A binder to this site on the 3'-5' exoribonuclease Rv2179c-like domain-containing protein from Betaproteobacteria faced a mixed chemical problem. Exposed aromatic and aliphatic side chains lay among carboxylates, amides and basic groups, so a nanobody (VHH) had to cover hydrophobic patches without burying polar groups unpaired. Every structure and outcome described here was predicted computationally, and binding was never measured.

Target sequence: MVSLLFFDCEFTDLSSSASLISAGFITQSGDSFYAELSDYEEASCNDFVKATVLPLLSSPAISTADFLSALTDWLSSRGEDFMFIADSDWDQMILTKTFVSVGMTIPKNWRFQKAPDNFASGMQRNLFNDEIAAFFLRHRDQKQHHALTDACAIRSAYLRAASGY

Starting nanobody: EVQLVESGGGVVQPGGSLRLSCAASGFTFSYYDMSWVRQAPGKGPEWVSSITKNGDRTYYADSVKGRFTISRDNSKNTLYLQMNSLRPEDTALYYCAREGRGQAALGGKSSQGTLVTVSS

Folding the sequences together gives this model.
């Protein structure tokens, strides 16, 4: 049985040198994991990230090694095989780079999909995109560019698209 | 479905100007901050510029400040990049992205970007 995991990463820049700032993960059932990392350089953030992402950070930051350890421990009781779902290729790329930065690789039991592209039906893809917009309308007090909030929006959109209602 | 369609690229001489457009459909454009990203041949992606959802703030990479101007028209679901004083190092495939999610693969294969070639 493959367990669905919805996630979003915030990172310093849209470049090959980007580093992870924060990451949010939420299971299909609604259990969540969120971390802010200490190992990125604020000077490496582009001006947009400094203005829109950094002000939303509020948790004590942890090292990259501690983040990856905590994430894998959190997943150890939540399934055996995982399908990680994000809405861009950047999220997988940055997470992979983060593992490599401490001498690790993405576990073999983790697979990745990009929503809504993974849905074959145009109707399902439209439902996904409609729900992203509706999510932020219903949750006006929540901030776009926060990794956990964005992961929650992806979860809501994916489940709606998959259900077809 | 979400689509971002870039246009306005071409071949210009150094010092020339181009205006790029990005037509958005399939989502509520005014809810998203937007960015331009470029990728030179054989190199990785490079952030160029971003604009907030209501257009009240703009941000630029140091390499383009003073030469490029990002703008948007939410009534036309369109993002723009005015590029002035173009240099050979601005040669790249330019594409737009919704901020906060990355955009390299949004709309996938139909959103191939628009090529800008600055040749001396």
């Amino acid at each position: 049985m493959v367990s669905l995991l919805f996630f979003d990463c915030e990172f310093t820049d849209l470049s090959s040198s980007a580093s992870l700032i924060s990451a949010g993960f939420i299971t299909q059932s609604g259990d969540s994991f969120y971390a802010e990392l200490s190992d990125y350089e604020e000077a490496s953030c582009n001006d947009f990230v400094k203005a829109t992402v950094l002000p939303l950070l509020s948790s004590p930051a942890i090292s990259t090694a501690d983040f990856l350890s905590a994430l894998t421990d959190w997943l150890s009781s939540r399934g055996e095989d995982f399908m990680f779902i994000a809405d861009s290729d950047w999220d997988q790329m940055i997470l992979t780079k983060t593992f490599v930065s401490v001498g690790m690789t993405i576990p073999k039991n983790w697979r990745f999909q990009k929503a809504p592209d993974n849905f074959a039906s145009g109707m399902q893809r439209n439902l996904f995109n409609d729900e992203i917009a509706a999510f932020f309308l219903r949750h006006r007090d929540q901030k776009q560019h926060h990794a956990l909030t964005d992961a929650c929006a992806i979860r809501s959109a994916y489940l709606r698209a998959a259900s077809g209602y | 479905e979400v689509q971002l369609v870039e246009s306005g690229g071409g071949v210009v001489q150094p010092g020339g100007s181009l205006r790029l457009s990005c037509a958005a459909s399939g989502f509520t454009f005014s809810y998203y901050d937007m960015s331009w990203v470029r990728q030179a041949p054989g190199k990785g992606p490079e952030w160029v510029s971003s604009i907030t959802k209501n257009g009240d703030r703009t941000y630029y990479a140091d390499s383009v400040k003073g030469r490029f101007t990002i703008s948007r028209d939410n009534s036309k679901n369109t993002l723009y990049l005015q590029m002035n004083s173009l240099r050979p190092e601005d040669t790249a495939l330019y594409y737009c992205a919704r901020e906060g999610r990355g955009q390299a693969a949004l709309g996938g294969k139909s959103s191939q970007g628009t090529l800008v070639t600055v040749s001396s």

Numbering is sequential along each chain and follows no antibody scheme. Target residues are marked as such; all others belong to the binder.

## Trial 1: K53S

K53S scored about level with the starting design, which remained the running best. K53 had only grazed target Q144, and the shorter serine made no lasting contact, while R101 now packed against that glutamine. The lysine seemed to contribute little.

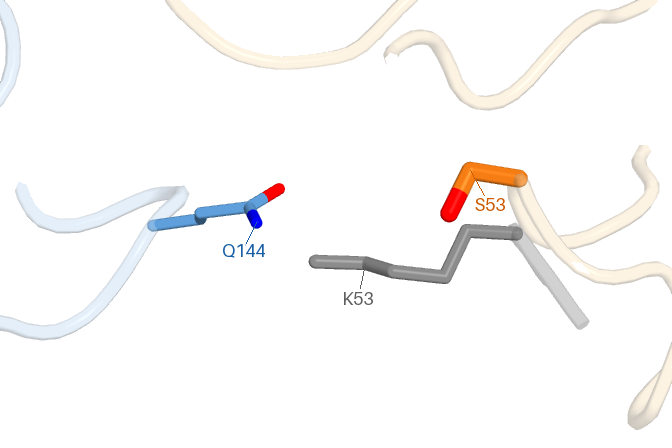
K53S beside target Q144, with the old side chain in gray, the new one in orange and the target in blue. Here and below, any dashes link polar atoms that lie close in one sampled model; the text follows the consensus of the predictions, so the two can differ.

## Trial 2: A105P

A105P left the score essentially unchanged and was not kept. The alanine had no stable partner, whereas the proline ring rested against target L14 and W90. This added hydrophobic contact brought no evident benefit.

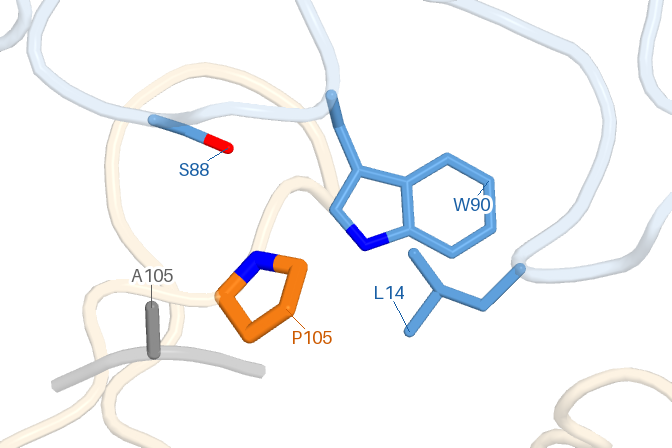
A105P with target L14, S88 and W90, the old binder superimposed on the new pose.

## Trial 3: G100Q

G100Q was inferior to the starting design by the score and was dropped. G100 had brushed target H145 and D150. The glutamine packed against target D87 and hydrogen-bonded to it, and R98 gained a hydrogen bond to target N129. These gains did not explain the decline, though lost glycine flexibility may have contributed.

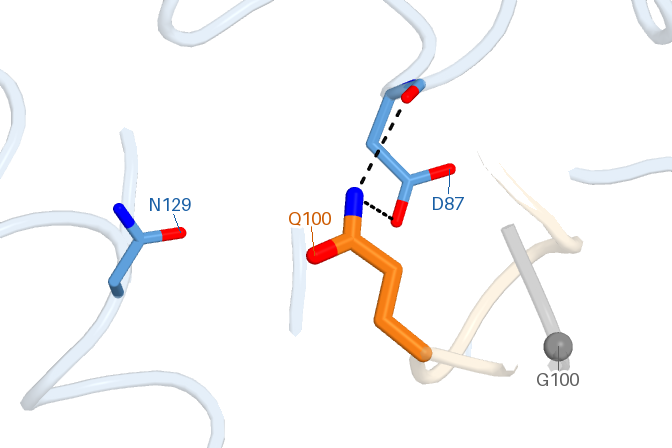
G100Q with target D87 and N129, the old binder superimposed on the new pose.

## Trial 4: Y32F+R101G+Q103D+A104L

Y32F+R101G+Q103D+A104L was superior by the score and became the running best. Y32 had skimmed target I132 and A133, whereas F32 packed against I132, an aliphatic partner suited to a ring without a hydroxyl. R101G gave up packing on target D87 and I132 and a salt bridge to D87, leaving only a faint touch there. Position 103 remained unengaged, and L104 lightly met target L14 and W90, where alanine had grazed only W90. No single change could be credited, but the salt bridge was dispensable in this combination.

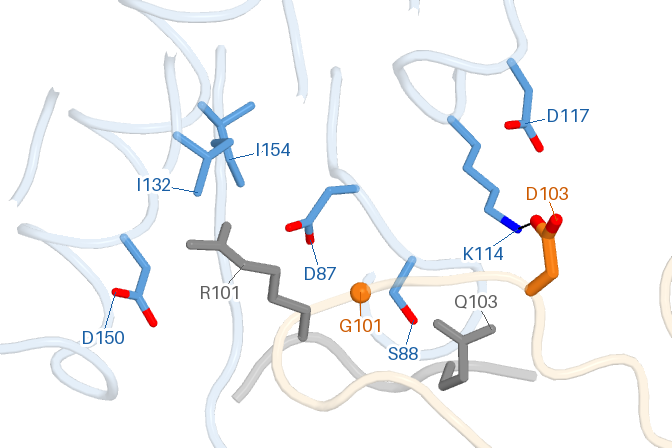
R101G and Q103D among target residues including D87, S88, K114 and I132.

## Trial 5: A105P

On the new running best, A105P made no appreciable difference to the score and was set aside. Neither alanine nor proline held a contact, so the proline packing seen in trial 2 did not recur.

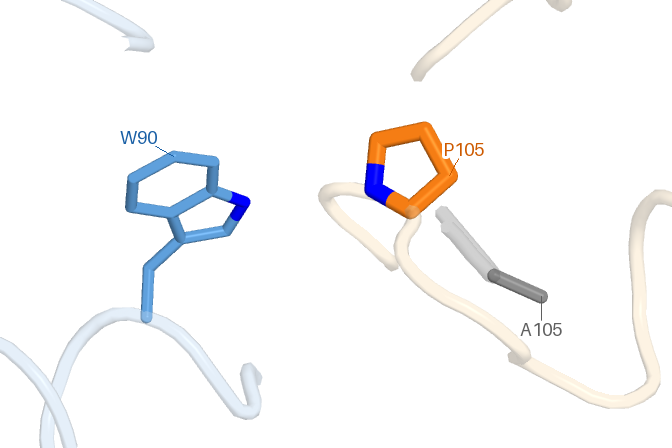
A105P with target W90, the old binder superimposed on the new pose.

## Trial 6: K53G+D103L+L106G+G108S

By the score, K53G+D103L+L106G+G108S was inferior to the running best. The glycines removed the hydrogen bond that K53 now made to target Q144 and the packing of L106 against target W90. At the previously unengaged positions, L103 only brushed target S88 and S108 found no partner. The losses apparently went uncompensated.

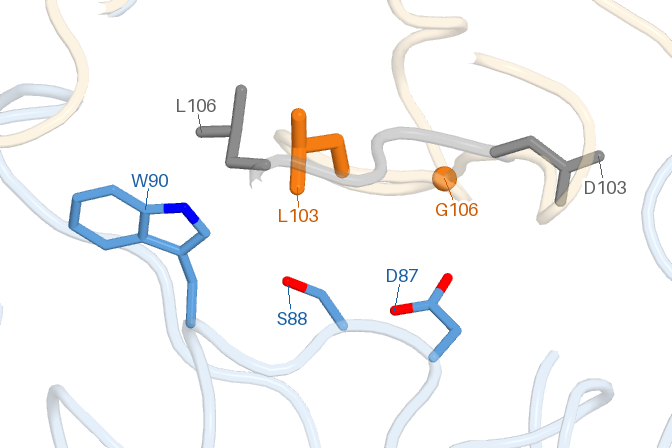
D103L and L106G with target D87, S88 and W90, the old binder superimposed on the new pose.

## Trial 7: S50K+E99W+G102T+D103H

S50K+E99W+G102T+D103H was far inferior by the score. S50 and E99 had both packed against target F48, G102 had grazed target D87, and D103 had been free. The variant could not be placed reliably, so its contacts were unknown. Larger side chains may have crowded target F48.

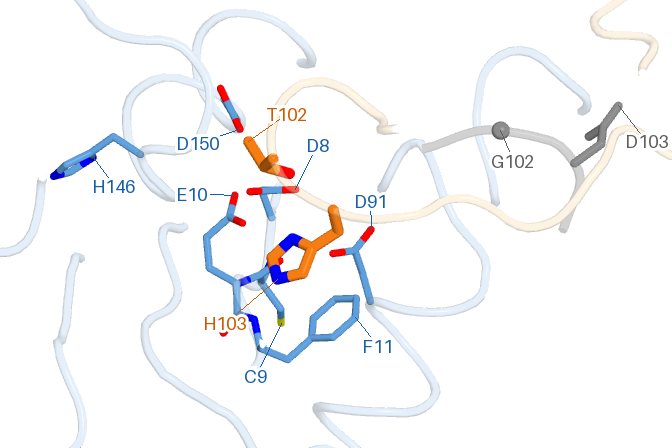
D103H and G102T, overlaid on the earlier pose, near target residues including D8, E10, F11 and D150.

## Trial 8: D33S

D33S alone proved inferior by the score. Serine preserved the packing against target F48 but lost the aspartate's hydrogen bond to target H145. W47 also stopped packing against target L14, while G101 gained a backbone hydrogen bond to target D87. The longer carboxylate was probably the better partner for the histidine ring.

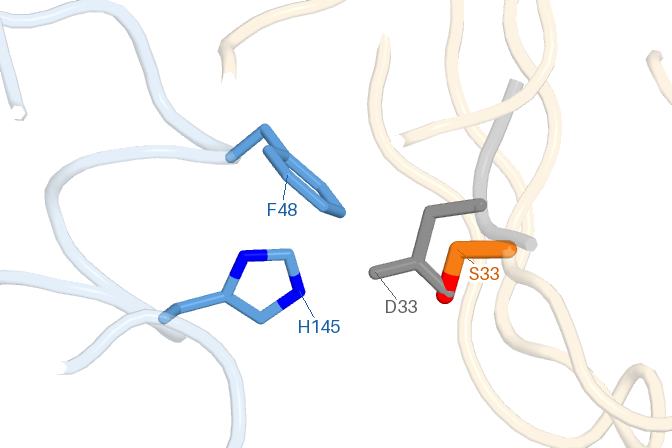
D33S with target F48 and H145.

## Trial 9: F32Y+S50L+K53R+G100D

The score rated F32Y+S50L+K53R+G100D far inferior to the running best. Previously, F32 had lain against target I132, S50 had lain against target F48, and K53 had hydrogen-bonded to target Q144; G100 had no partner. No trustworthy pose emerged for the variant. Enlarging S50 echoed trial 7 and replacing G100 echoed trial 3, making both plausible causes.

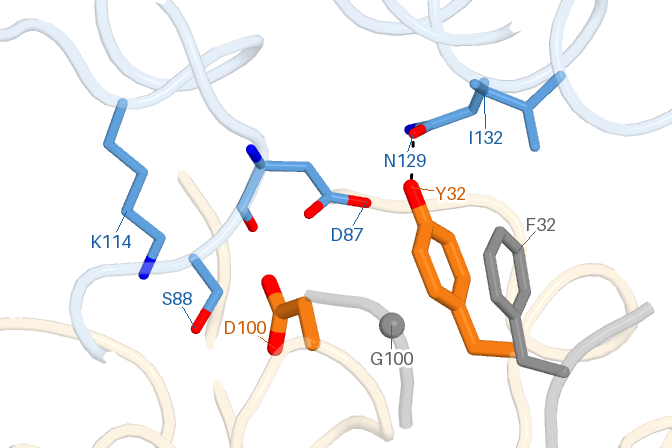
G100D and F32Y with target D87, S88, K114, N129 and I132.

## Trial 10: Y59L+G101A+D103E+L104I

Y59L+G101A+D103E+L104I was far inferior by the score, and its placement was too uncertain to assign contacts. Y59 had spanned target D47, F48 and A51, whereas the other replaced residues touched the target lightly at most. Losing that broad aromatic face was a likely cause, though it was not tested alone.

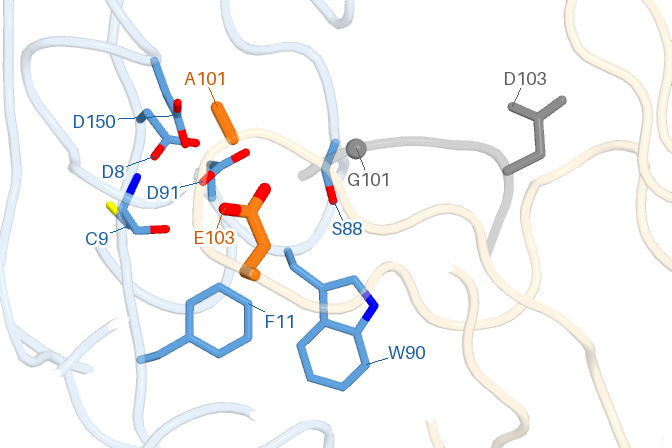
G101A and D103E, overlaid on the earlier pose, near target residues including F11, S88, W90 and D91.

## Trial 11: F32N+R98K+D103F+L104E

With F32N+R98K+D103F+L104E, the design was inferior by the score, and its pose shifted. N32 lost the packing against target I132, K98 lost the arginine's hydrogen bond to target N129, and E104 lost light contacts with target L14 and W90. F103 gained only a glancing contact with target W90. Polar replacements at 32 and 104 presumably suited these hydrophobic surfaces poorly.

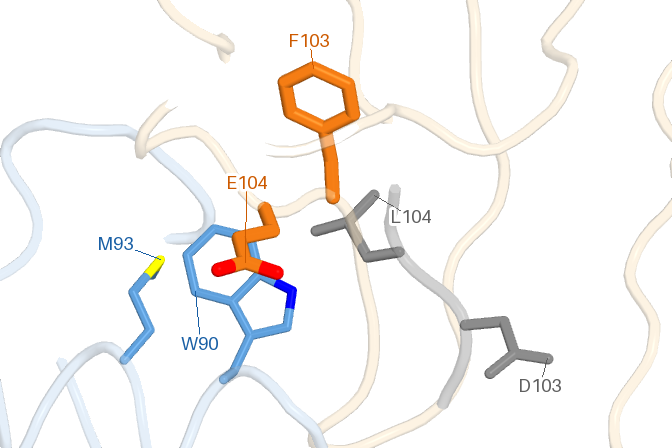
D103F and L104E with target W90 and M93, the old binder superimposed on the new pose.

## Trial 12: Y31V+K53S+L106G+G108D

Y31V+K53S+L106G+G108D was superior by the score and replaced the trial 4 design as the running best. V31 retained the tyrosine's packing against target A133 and added a backbone hydrogen bond to target Q144, perhaps because a smaller side chain let the loop approach. D108, unlike the glycine, just reached the oppositely charged target K114.

The K53 hydrogen bond to target Q144 and the L106 packing against target W90 both disappeared, as in trial 6, so neither was essential. The source of the gain was not isolated.

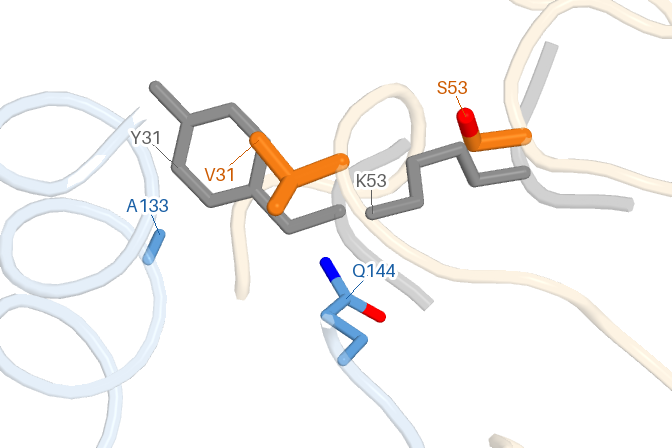
Y31V and K53S with target A133 and Q144.

## Trial 13: V31Y+R98K+G102A+L104R

V31Y+R98K+G102A+L104R came out far inferior by the score. Y31 lay against target L137 and lacked the valine's packing on target A133 and backbone bond to target Q144. R98K lost a faint contact with target N129, and L104R lost others with target F11 and L14. Position 102 went from grazing target D8 to grazing target D87 and I132. Both the missing backbone bond and a charge in place of leucine may have mattered.

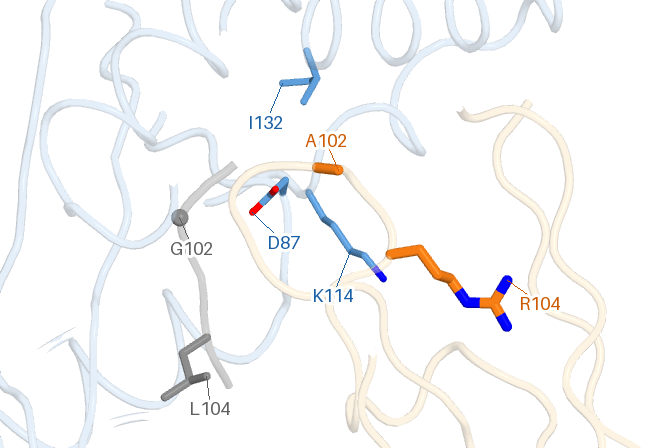
L104R and G102A with target D87, K114 and I132, the old binder superimposed on the new pose.

## Trial 14: A105P

A105P was comparable to the running best by the score and was not adopted. Proline lost the packing that alanine now made against target L14. The binder shifted, bringing L104 against target W90 and giving D103 a salt bridge to target K114, but also placing it near the like-charged target D89. Gains and losses may have cancelled.

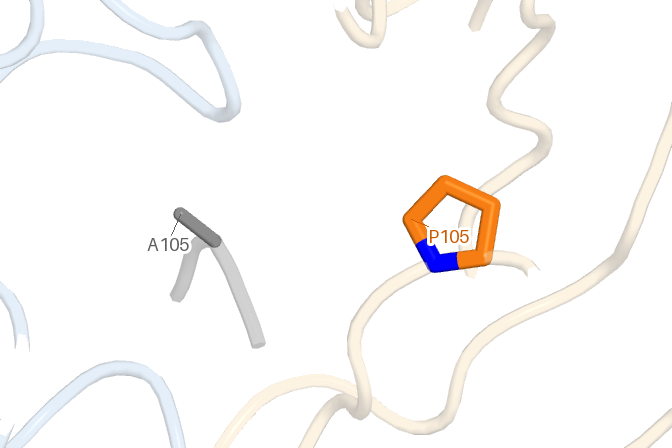
A105P, the old binder superimposed on the new pose, with no target residue near enough to draw.

## Trial 15: Y59L+L104F+G106A+K109R

By the score, Y59L+L104F+G106A+K109R was far inferior, and no dependable complex was predicted. Y59 had covered target D47, F48 and A51, L104 had skimmed target F11 and L14, and G106 and K109 had been unengaged. The parallel with trial 10 strengthened the case against Y59L, although both trials also altered L104.

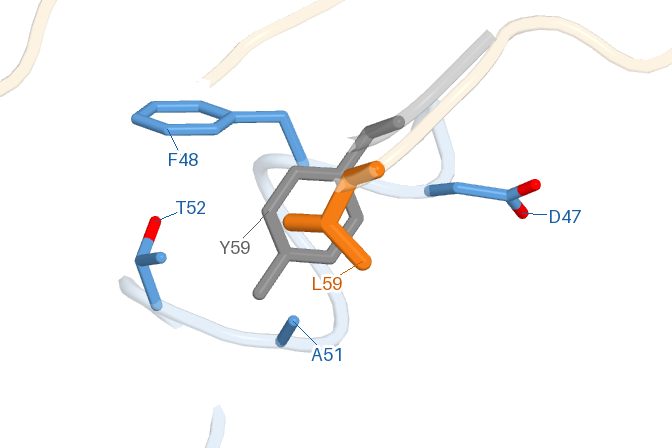
Y59L with target D47, F48, A51 and T52.

## Trial 16: V31Y+D103S+L104I+G106F

V31Y+D103S+L104I+G106F was inferior to the running best by the score. Marginal contacts at 103 and 104 became firmer: S103 hydrogen-bonded to the backbone of target C9 and packed against target F11, and I104 packed against target L14. F106 newly brushed target K114, and R98 hydrogen-bonded to target N129. Y31 covered target A133 and L137 but lost the backbone bond to target Q144, which may have outweighed these gains.

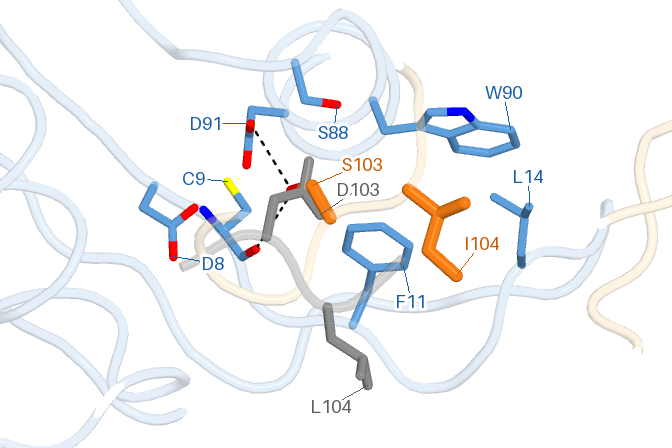
D103S and L104I among target residues including C9, F11, L14 and W90.

## Trial 17: F27L

F27L was superior by the score and was carried forward as the running best. Neither side chain made a persistent contact with the target, so direct contacts did not explain the gain. This position usually helps shape a nanobody's first binding loop, and leucine may have adjusted how V31 and F32 were presented.

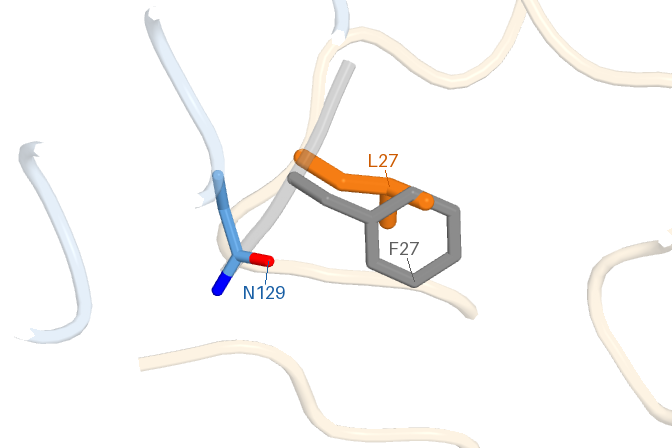
F27L with target N129.

## Trial 18: V31Y+F32Y+N54R+A105L

V31Y+F32Y+N54R+A105L was far inferior by the score. Y31 matched the valine's packing against target A133 and L137 but lacked its backbone bond to target Q144. Y32 kept target I132 but lost target A133, and positions 54 and 105 stayed unengaged. W47 traded packing against target F48 for a backbone hydrogen bond with target L14, and D62 no longer lay near the like-charged target D47. A poorer fit at 31 and 32 was a plausible cause.

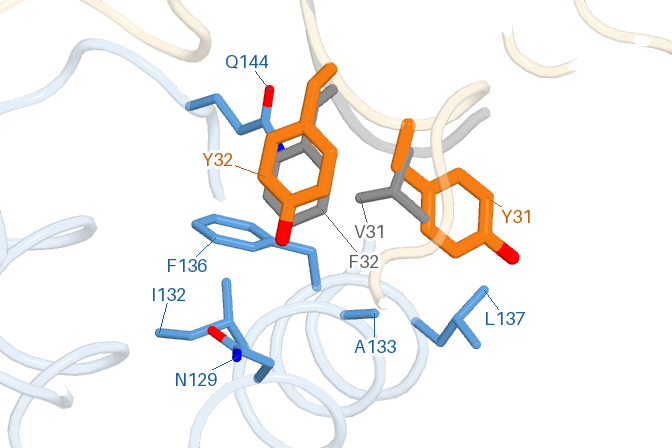
V31Y and F32Y among target residues including I132, A133, L137 and Q144.

## What the predictions favored

The best design overall came from trial 17 and was far superior to the start by the score. It carried F27L+Y31V+Y32F+K53S+R101G+Q103D+A104L+L106G+G108D, and its interface was predicted with confidence.

Final nanobody: EVQLVESGGGVVQPGGSLRLSCAASGLTFSVFDMSWVRQAPGKGPEWVSSITSNGDRTYYADSVKGRFTISRDNSKNTLYLQMNSLRPEDTALYYCAREGGGDLAGGDKSSQGTLVTVSS

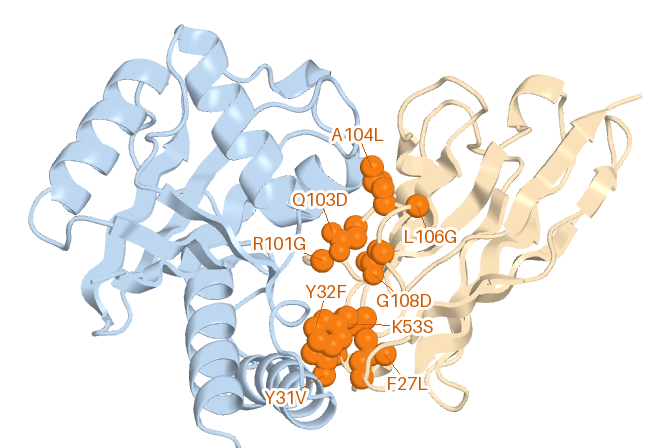
The final complex, with the target in pale blue, the binder in pale orange and side chains that differ from the start as orange spheres.

The predictions favored keeping target F48 surrounded by D33, W47, S50, Y59 and E99. Aspartate at 33, hydrogen-bonded to target H145, had support from a single change; a small residue at 50 and tyrosine at 59 were inferred from combinations. Against the target helix bearing I132, A133 and L137, they favored compact valine at 31, with its backbone bond to target Q144, and nonpolar phenylalanine at 32, again inferred from combinations. Leucine was preferred to phenylalanine at nearby position 27. Salt bridges from E1 to target R125 and from K65 to target D47, and P45 packing against target W90, also supported the modelled interface, but these positions were never varied.

The predictions disfavored designs that enlarged S50, shortened D33, replaced F32, Y59 or G100, or restored tyrosine at 31. Extra contacts from residues 100 to 106 brought no dependable gain, so the favored approach was to preserve the fit around target F48 and present close-fitting nonpolar side chains to target I132 and A133.